User: The target is a bacterial YdhG-like domain-containing protein.

Target sequence: MTRASEFRECFHALRDILRPYARDLIVTHDSATNYSLDTKHIMQNKKPLFFAAVQIKKNYVSFHLMPVYVNPDLLCALSDNLKSRMHGKSCFNLQSHDKVLAAELAELVQAAYADYQRSGYA

Starting minibinder: MSEAARALLEFVHALFGPPMERVLRRVLASPNPREEMEEFYRWLKRQYGDDDDSPMQILEQEIERVLAQ

Predicted starting complex, target first:
Amino acid sequence: MTRASEFRECFHALRDILRPYARDLIVTHDSATNYSLDTKHIMQNKKPLFFAAVQIKKNYVSFHLMPVYVNPDLLCALSDNLKSRMHGKSCFNLQSHDKVLAAELAELVQAAYADYQRSGYA
Amino acid sequence: MSEAARALLEFVHALFGPPMERVLRRVLASPNPREEMEEFYRWLKRQYGDDDDSPMQILEQEIERVLAQ
């Protein structure tokens, strides 16, 4: 019971980080368990370049941020606490709402979006 | 850079364009190219792969040619 409630609270907090960017991006998923944004940049395979998503998974809430995969220099100022939550090169796994980590992720998303804009993808 | 790596870069550019080519150039320059190349392929297949996906099968083959060197 409380695990599922913690994941929903975490998901909502992380989704709220992404929602402001929907004005200039494409919302591809918007459900109770998945919020996903693509850019309007269309790749040669005719699919839009991914930006970010938050998804409830079986054991965690996953926060995906594609710009840090394209440009890992964006990760240079991350705290050790947030870095310890990374899985792979562009995903952060959390199990509960943490105001400090969410605030740090919000700053990272702002920098990631600006980097995509500078590169011409957003 | 090897001829296999150039061919892989050209294929990735032709299929996905500059953002994925940028990732691949960094992956090829990595001290752990096998691990990072496998993650690159897995992510692309998950995100952009289709059921009868000859482009992703070709990508896998080109990656293995690079890694076999």

Model: All structures and outcomes here are computed from models of the binding interface rather than measured.

User: The binder's Val23, in helix 2, rests against the target's Tyr69 and Val70. Does V23A compromise binding relative to the start?

Model: Yes, predicted binding suffers badly, and the mutant finds no reliable placement on the target. Alanine probably leaves too much of this hydrophobic patch uncovered.

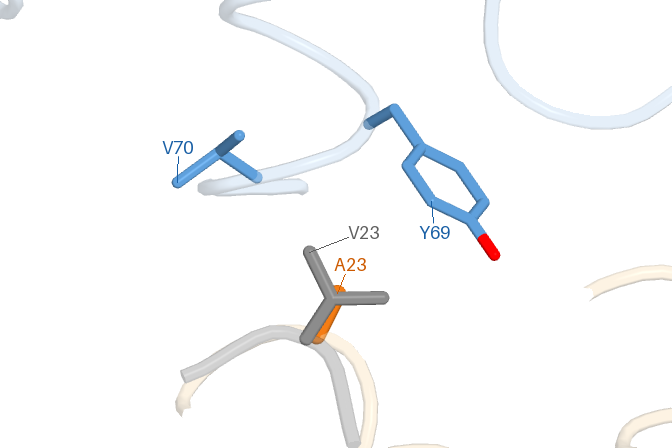
V23A is shown with the old side chain gray, the new one orange, and the target's Tyr69 and Val70 blue. The close-ups each come from a single predicted structure, whose polar contacts are dashed; the text follows the consensus of the predictions, so the two can differ.

User: Phe40, in the binder's helix 3, also leans on target Tyr69. Does F40L reduce affinity?

Model: Yes, predicted affinity falls sharply. No trustworthy complex emerges, perhaps because leucine cannot replace the ring's bulk in seating helix 3.

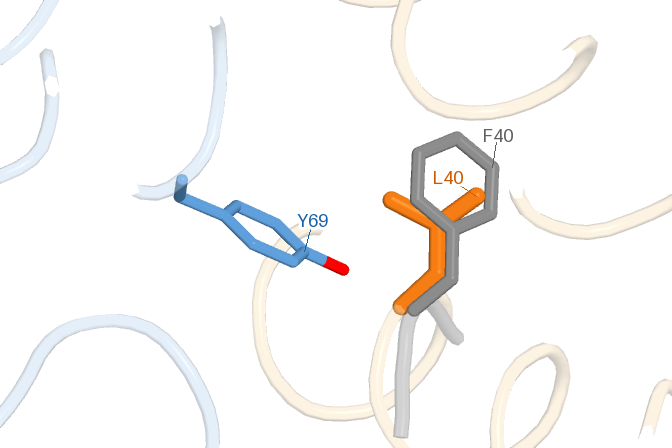
F40L appears beside the target's Tyr69.

User: Binder Trp43, on the same helix, touches target Phe50 and Met66. Does W43F favour or disfavour binding?

Model: It strongly favours binding in the prediction. Phenylalanine keeps both contacts and adds the target's His64 and Tyr69, suggesting that the smaller ring fits this largely aromatic site better. The W43F mutant becomes the working design.

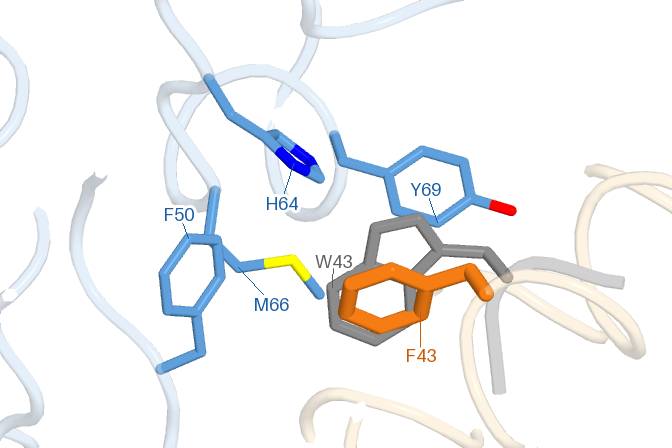
W43F sits among the target's Phe50, His64, Met66 and Tyr69.

User: Binder His13 grazes target Gln44, binder Arg22 hydrogen-bonds to target Asn71 and the Val70 backbone, and Pro55 in binder helix 4 has no steady contact. Rate H13R/R22Q/P55V.

Model: Very harmful, by prediction. Arg13 still grazes the target and Val55 stays clear. Gln22 keeps the backbone bond but loses target Asn71, while binder Phe43 leaves target Phe50. Those losses may matter, though no single mutation can be blamed.

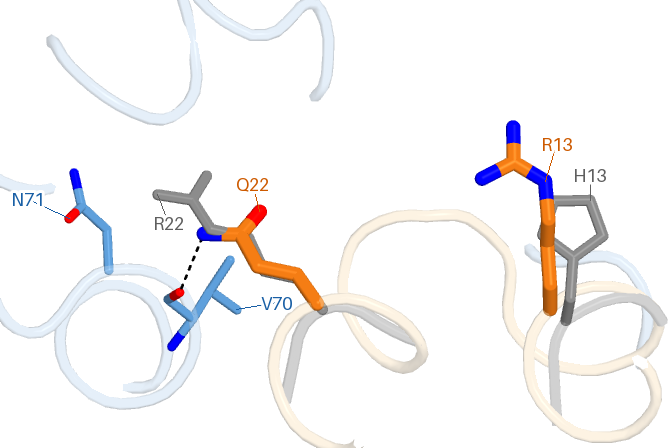
R22Q and H13R are shown with the target's Val70 and Asn71.

User: Leu15, in binder helix 1, lies against target Asn45, and their backbones share a hydrogen bond. With L15N, does the binder hold on any differently?

Model: Yes, it is predicted to lose much of its hold. The backbone bond survives, but the packing goes, as does binder Phe16's contact with target Met43. A small polar side chain seems to loosen this edge in the current design.

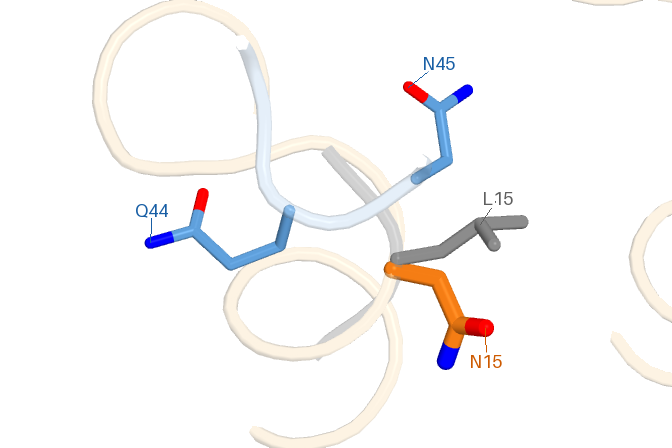
L15N appears next to the target's Gln44 and Asn45.

User: Binder Val23 covers target Tyr69 and Val70, binder Glu36 forms a salt bridge with target Lys89, and binder Phe43 fills the aromatic site. Is V23A/E36Y/F43Q a gain or a loss?

Model: A large predicted loss, with no dependable binding position. Giving up two hydrophobic side chains and a charge pair could explain it, but their effects cannot be separated.

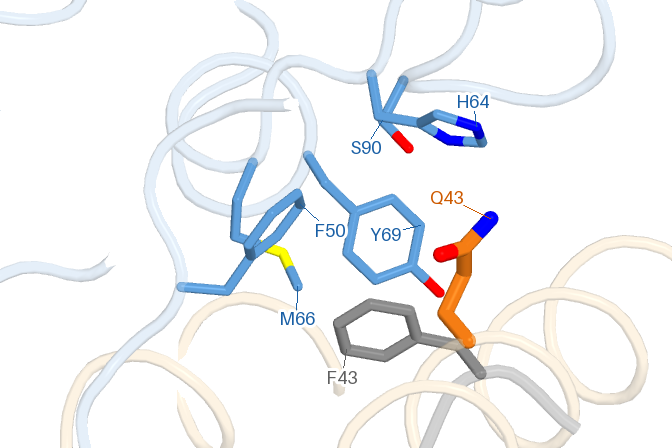
F43Q is drawn with the target's Phe50, His64, Met66, Tyr69 and Ser90.

User: Binder Phe16 touches target Met43 and Asn45, and binder Gln47 touches target Phe50. Binder Tyr48 lies against target Met43 and Lys47, hydrogen-bonding to Lys47 and the Phe50 backbone. Does F16V/Q47M/Y48L compromise binding?

Model: Yes, severely, in the model. Val16 only brushes the target, and Met47 shifts to target Met43 and Met66. Leu48 meets target Asn45 and keeps the Lys47 bond, but loses the one to Phe50. Binder Arg22 also loses its hydrogen bonds. Removing two rings and the tyrosine hydroxyl plausibly costs more than the new packing returns.

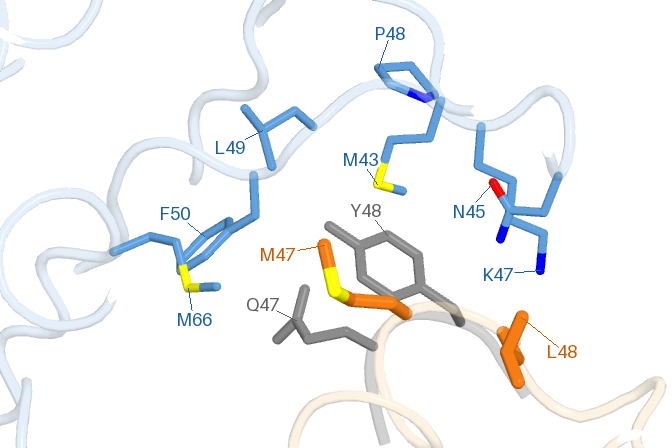
Y48L and Q47M are shown with target residues including Met43, Asn45, Lys47, Phe50 and Met66.

User: Val27, in binder helix 2, has no lasting contact with the target. Does V27L reduce affinity?

Model: Yes, computed affinity drops steeply. Leucine just reaches target Tyr69, while binder Pro19 loses target Val70. The longer side chain may nudge the helix out of place.

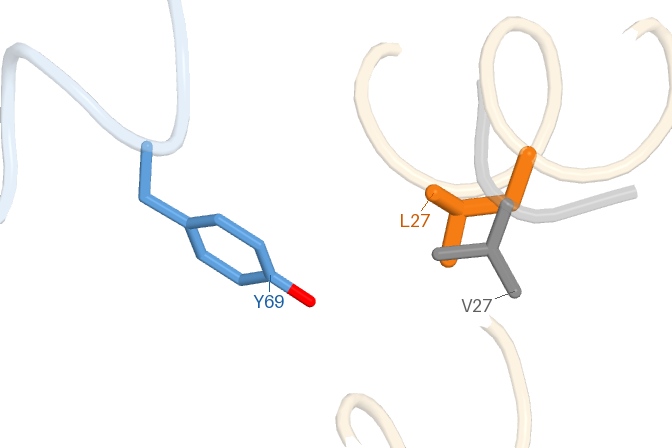
V27L appears near the target's Tyr69.

User: Binder Glu36 pairs with target Lys89, binder Glu39 rests on target Gly88, and Gly49, in a binder loop, skims target Lys47. Does E36Q/E39K/G49E favour or disfavour binding?

Model: It heavily disfavours predicted binding, leaving no convincing complex. Removing two acids and adding a positive charge near target Lys89 is a likely cause, although replacing the flexible glycine could contribute.

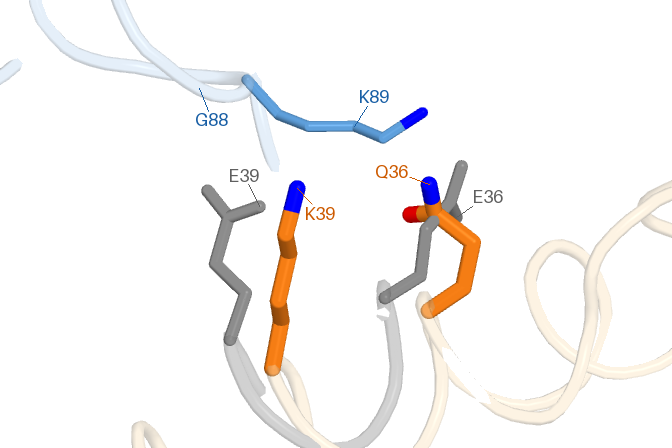
E39K and E36Q are drawn with the target's Gly88 and Lys89.

User: Arg26, in binder helix 2, hydrogen-bonds to the target's Tyr69 and Val70 backbones and lies against Pro72. Binder Val23 covers the same patch, and binder His13 grazes target Gln44. How does H13R/V23A/R26N rate?

Model: About neutral, by prediction, so the working design stays. Asn26 preserves arginine's contacts, Ala23 keeps only target Tyr69, and Arg13 has no steady partner. Binder Met20, Arg22 and Val27 gain packing on target Met43, Val70 and Tyr69 respectively, though some contacts with target Asn45 and Asn71 go. This repacking may offset the smaller alanine.

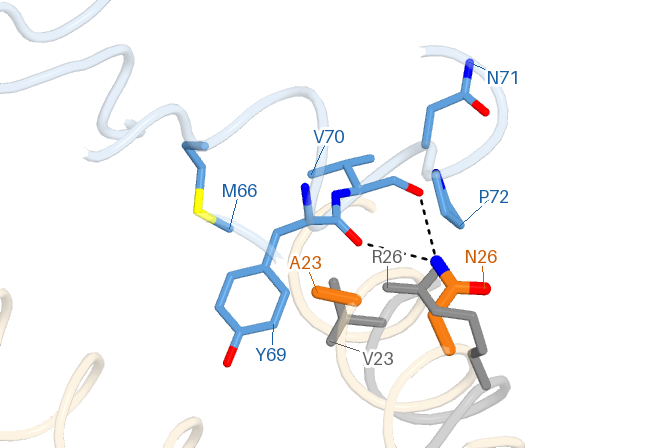
R26N and V23A are shown with the target's Met66, Tyr69, Val70, Asn71 and Pro72.

User: If V23A alone goes into the working design, trimming the side chain over target Tyr69 and Val70, does the hold change?

Model: Yes, the modelled hold is far weaker, and the binder cannot be placed with confidence. This suggests that H13R, R26N or both compensate for alanine in the previous mutant.

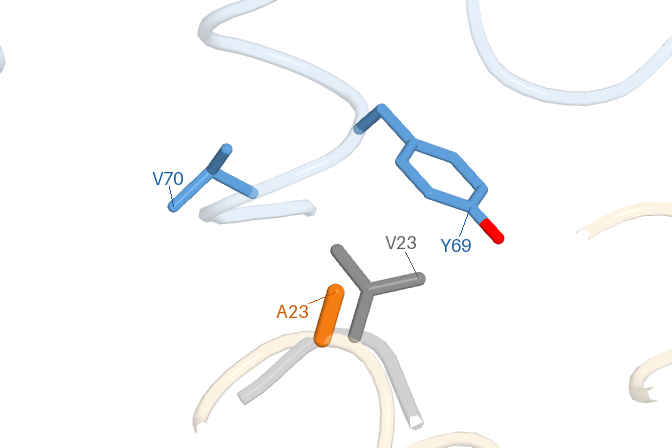
V23A appears beside the target's Tyr69 and Val70.

User: Gly17, in a binder loop, hydrogen-bonds through its backbone to target Gln44. Binder Val23 meets target Tyr69 and Val70, and binder Gly49 skims target Lys47. Is G17W/V23Y/G49E a gain or a loss?

Model: A heavy loss is predicted, with no credible bound arrangement. The large rings may crowd the interface, or the loops may need their glycines.

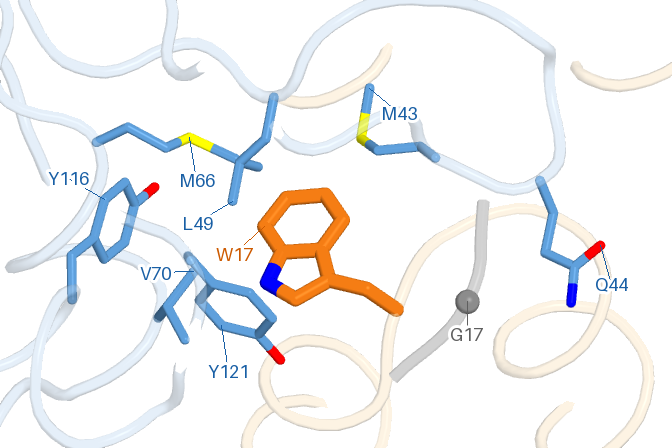
G17W is drawn with target residues including Met43, Gln44, Leu49 and Tyr121.

User: Does G17M, changing only the glycine bonded to target Gln44, compromise binding?

Model: Yes, predicted binding is much worse, and the mutant has no clear docking position. Glycine probably permits a tight turn or close approach that a larger residue prevents.

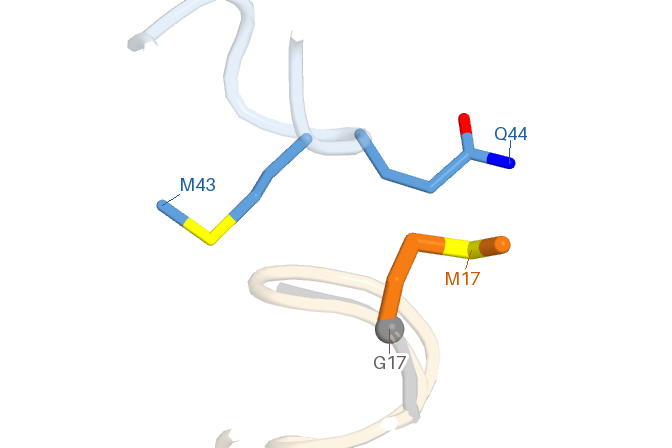
G17M appears with the target's Met43 and Gln44.

User: Does R26K reduce affinity? It keeps the charge of the arginine that touches target Pro72 and bonds to the Tyr69 and Val70 backbones.

Model: Yes, expected affinity decreases greatly. Lysine still touches target Pro72 but makes neither hydrogen bond, and new packing of binder Arg22 on target Val70 does not make up for it. Bonding geometry seems more important here than charge.

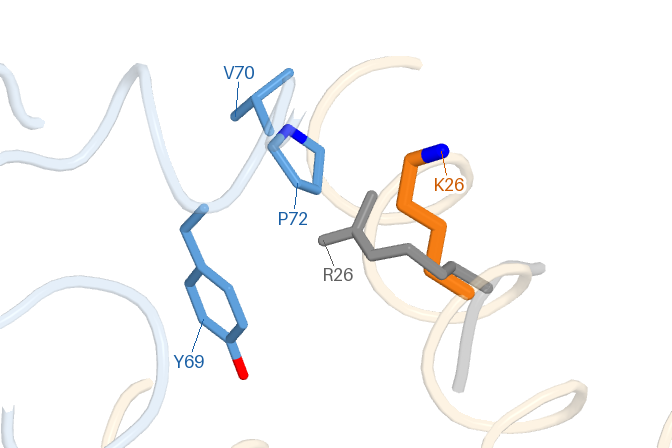
R26K is shown with the target's Tyr69, Val70 and Pro72.

User: Binder Leu15 contacts target Asn45, binder Arg26 bonds to target Tyr69 and Val70, and binder Glu36 both packs and pairs with target Lys89. Does L15N/R26N/E36D favour or disfavour binding?

Model: It strongly favours predicted binding, and all three mutations join W43F in the working design. Asn15 keeps its backbone bond, Asn26 bonds to the target's Val70 backbone and touches Pro72, and Asp36 retains the salt bridge. Binder Met20 and Arg22 gain packing, while binder Phe16, Pro19 and Phe40 lose some. Shorter side chains may let the binder settle differently, but the contacts do not clearly explain the gain, especially as L15N alone fares badly.

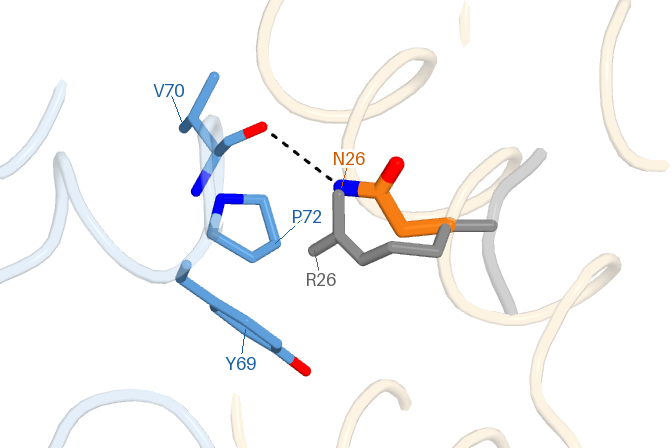
R26N appears beside the target's Tyr69, Val70 and Pro72.

User: Binder Val27 still lacks a steady target contact. Rate V27L in this new working design.

Model: Harmful, according to the prediction. Leucine now packs against target Tyr69, and some contacts form elsewhere, but binder Phe43 loses that tyrosine and binder Glu39 loses its bond to the target's Lys89 backbone. The extra bulk may displace more useful interactions.

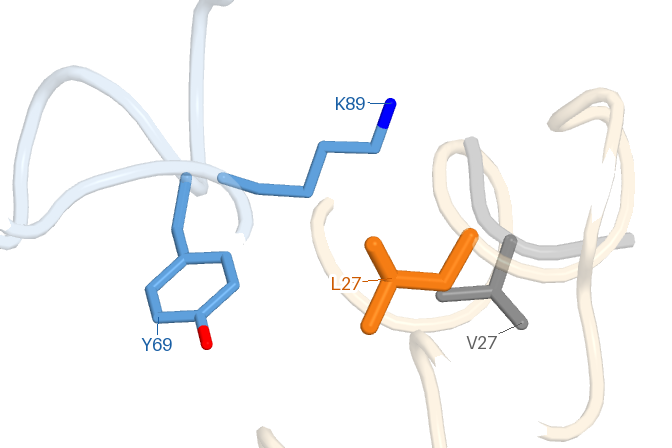
V27L is drawn with the target's Tyr69 and Lys89.

User: Binder Gln47 rests on target Phe50, while the binder's Asp52, in a loop, and Ile58, in helix 4, make no stable contact. Does Q47K/D52L/I58R change the hold?

Model: Not really: the predicted hold is about the same, so these mutations are not kept. Lys47 still meets target Phe50, presumably through its hydrocarbon stem, though binder Phe43 loses that contact. The other two positions stay off the interface.

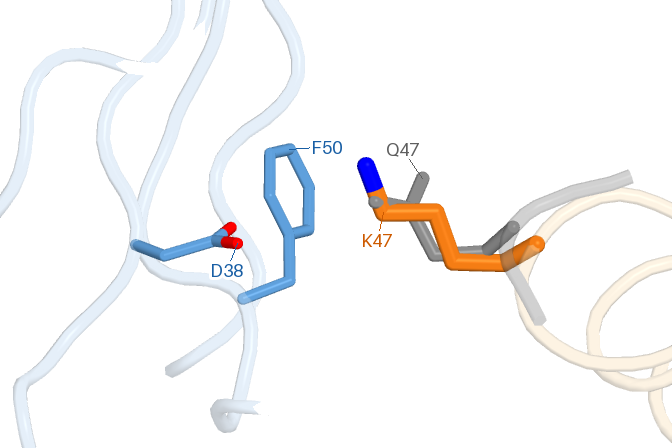
Q47K is shown with the target's Asp38 and Phe50.

User: Binder Val23 still covers target Tyr69 and Val70. With Asn26 now in the binder, is V23A a gain or a loss?

Model: A large predicted loss. Alanine keeps target Tyr69 but loses Val70, even as binder Val27 and Phe40 move onto the tyrosine. Asn26 is evidently no guarantee that the smaller side chain will be tolerated.

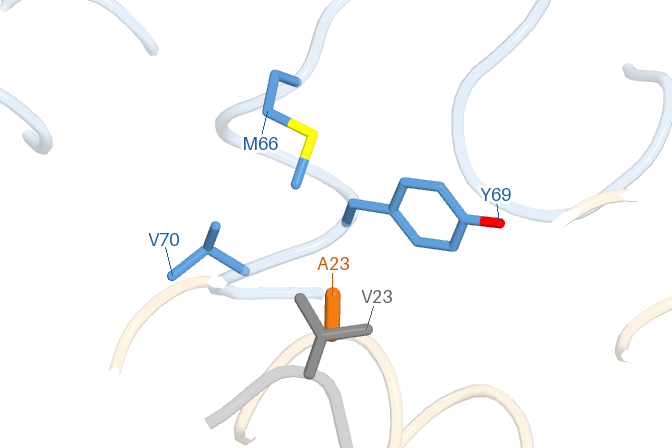
V23A appears with the target's Met66, Tyr69 and Val70.

User: Which design is best overall?

Model: The one carrying L15N/R26N/E36D/W43F, which has a confidently modelled interface and is predicted to bind far better than the start.

Its sequence: MSEAARALLEFVHANFGPPMERVLRNVLASPNPREDMEEFYRFLKRQYGDDDDSPMQILEQEIERVLAQ

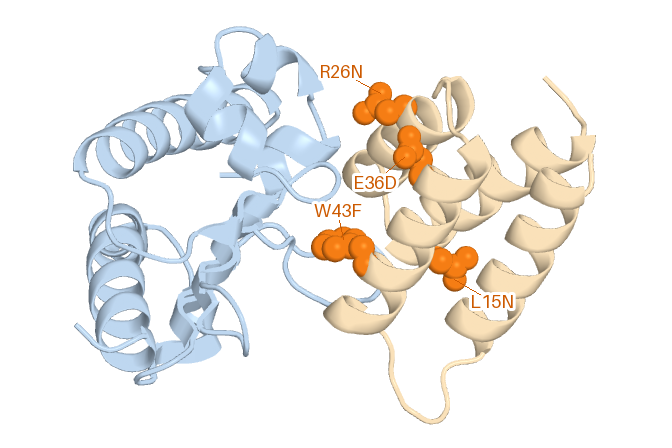
The whole final complex shows the target in pale blue and the binder in pale orange, with the L15N/R26N/E36D/W43F side chains as orange spheres.

User: What does this target want from a binder?

Model: The predictions favour a closely fitted hydrophobic centre: phenylalanine at binder position 43 against target Phe50, Met66 and Tyr69, and valine at 23 against target Tyr69 and Val70. The binder's Pro19 and Met20 extend that surface.

Around it, they favour a side chain at binder position 26 that hydrogen-bonds to the target backbone, and glycine at 17. Combined mutants suggest keeping the binder's acids at 36 and 39 near target Lys89, and its rings at 16 and 48 along the target loop from Met43 to Phe50. The binder's Asn15, Asn26 and Asp36 are supported only as a set.

In the binder, the predictions argue against lysine at 26, leucine at 27 or 40, a bulky residue at 17, and either V23A or L15N on its own.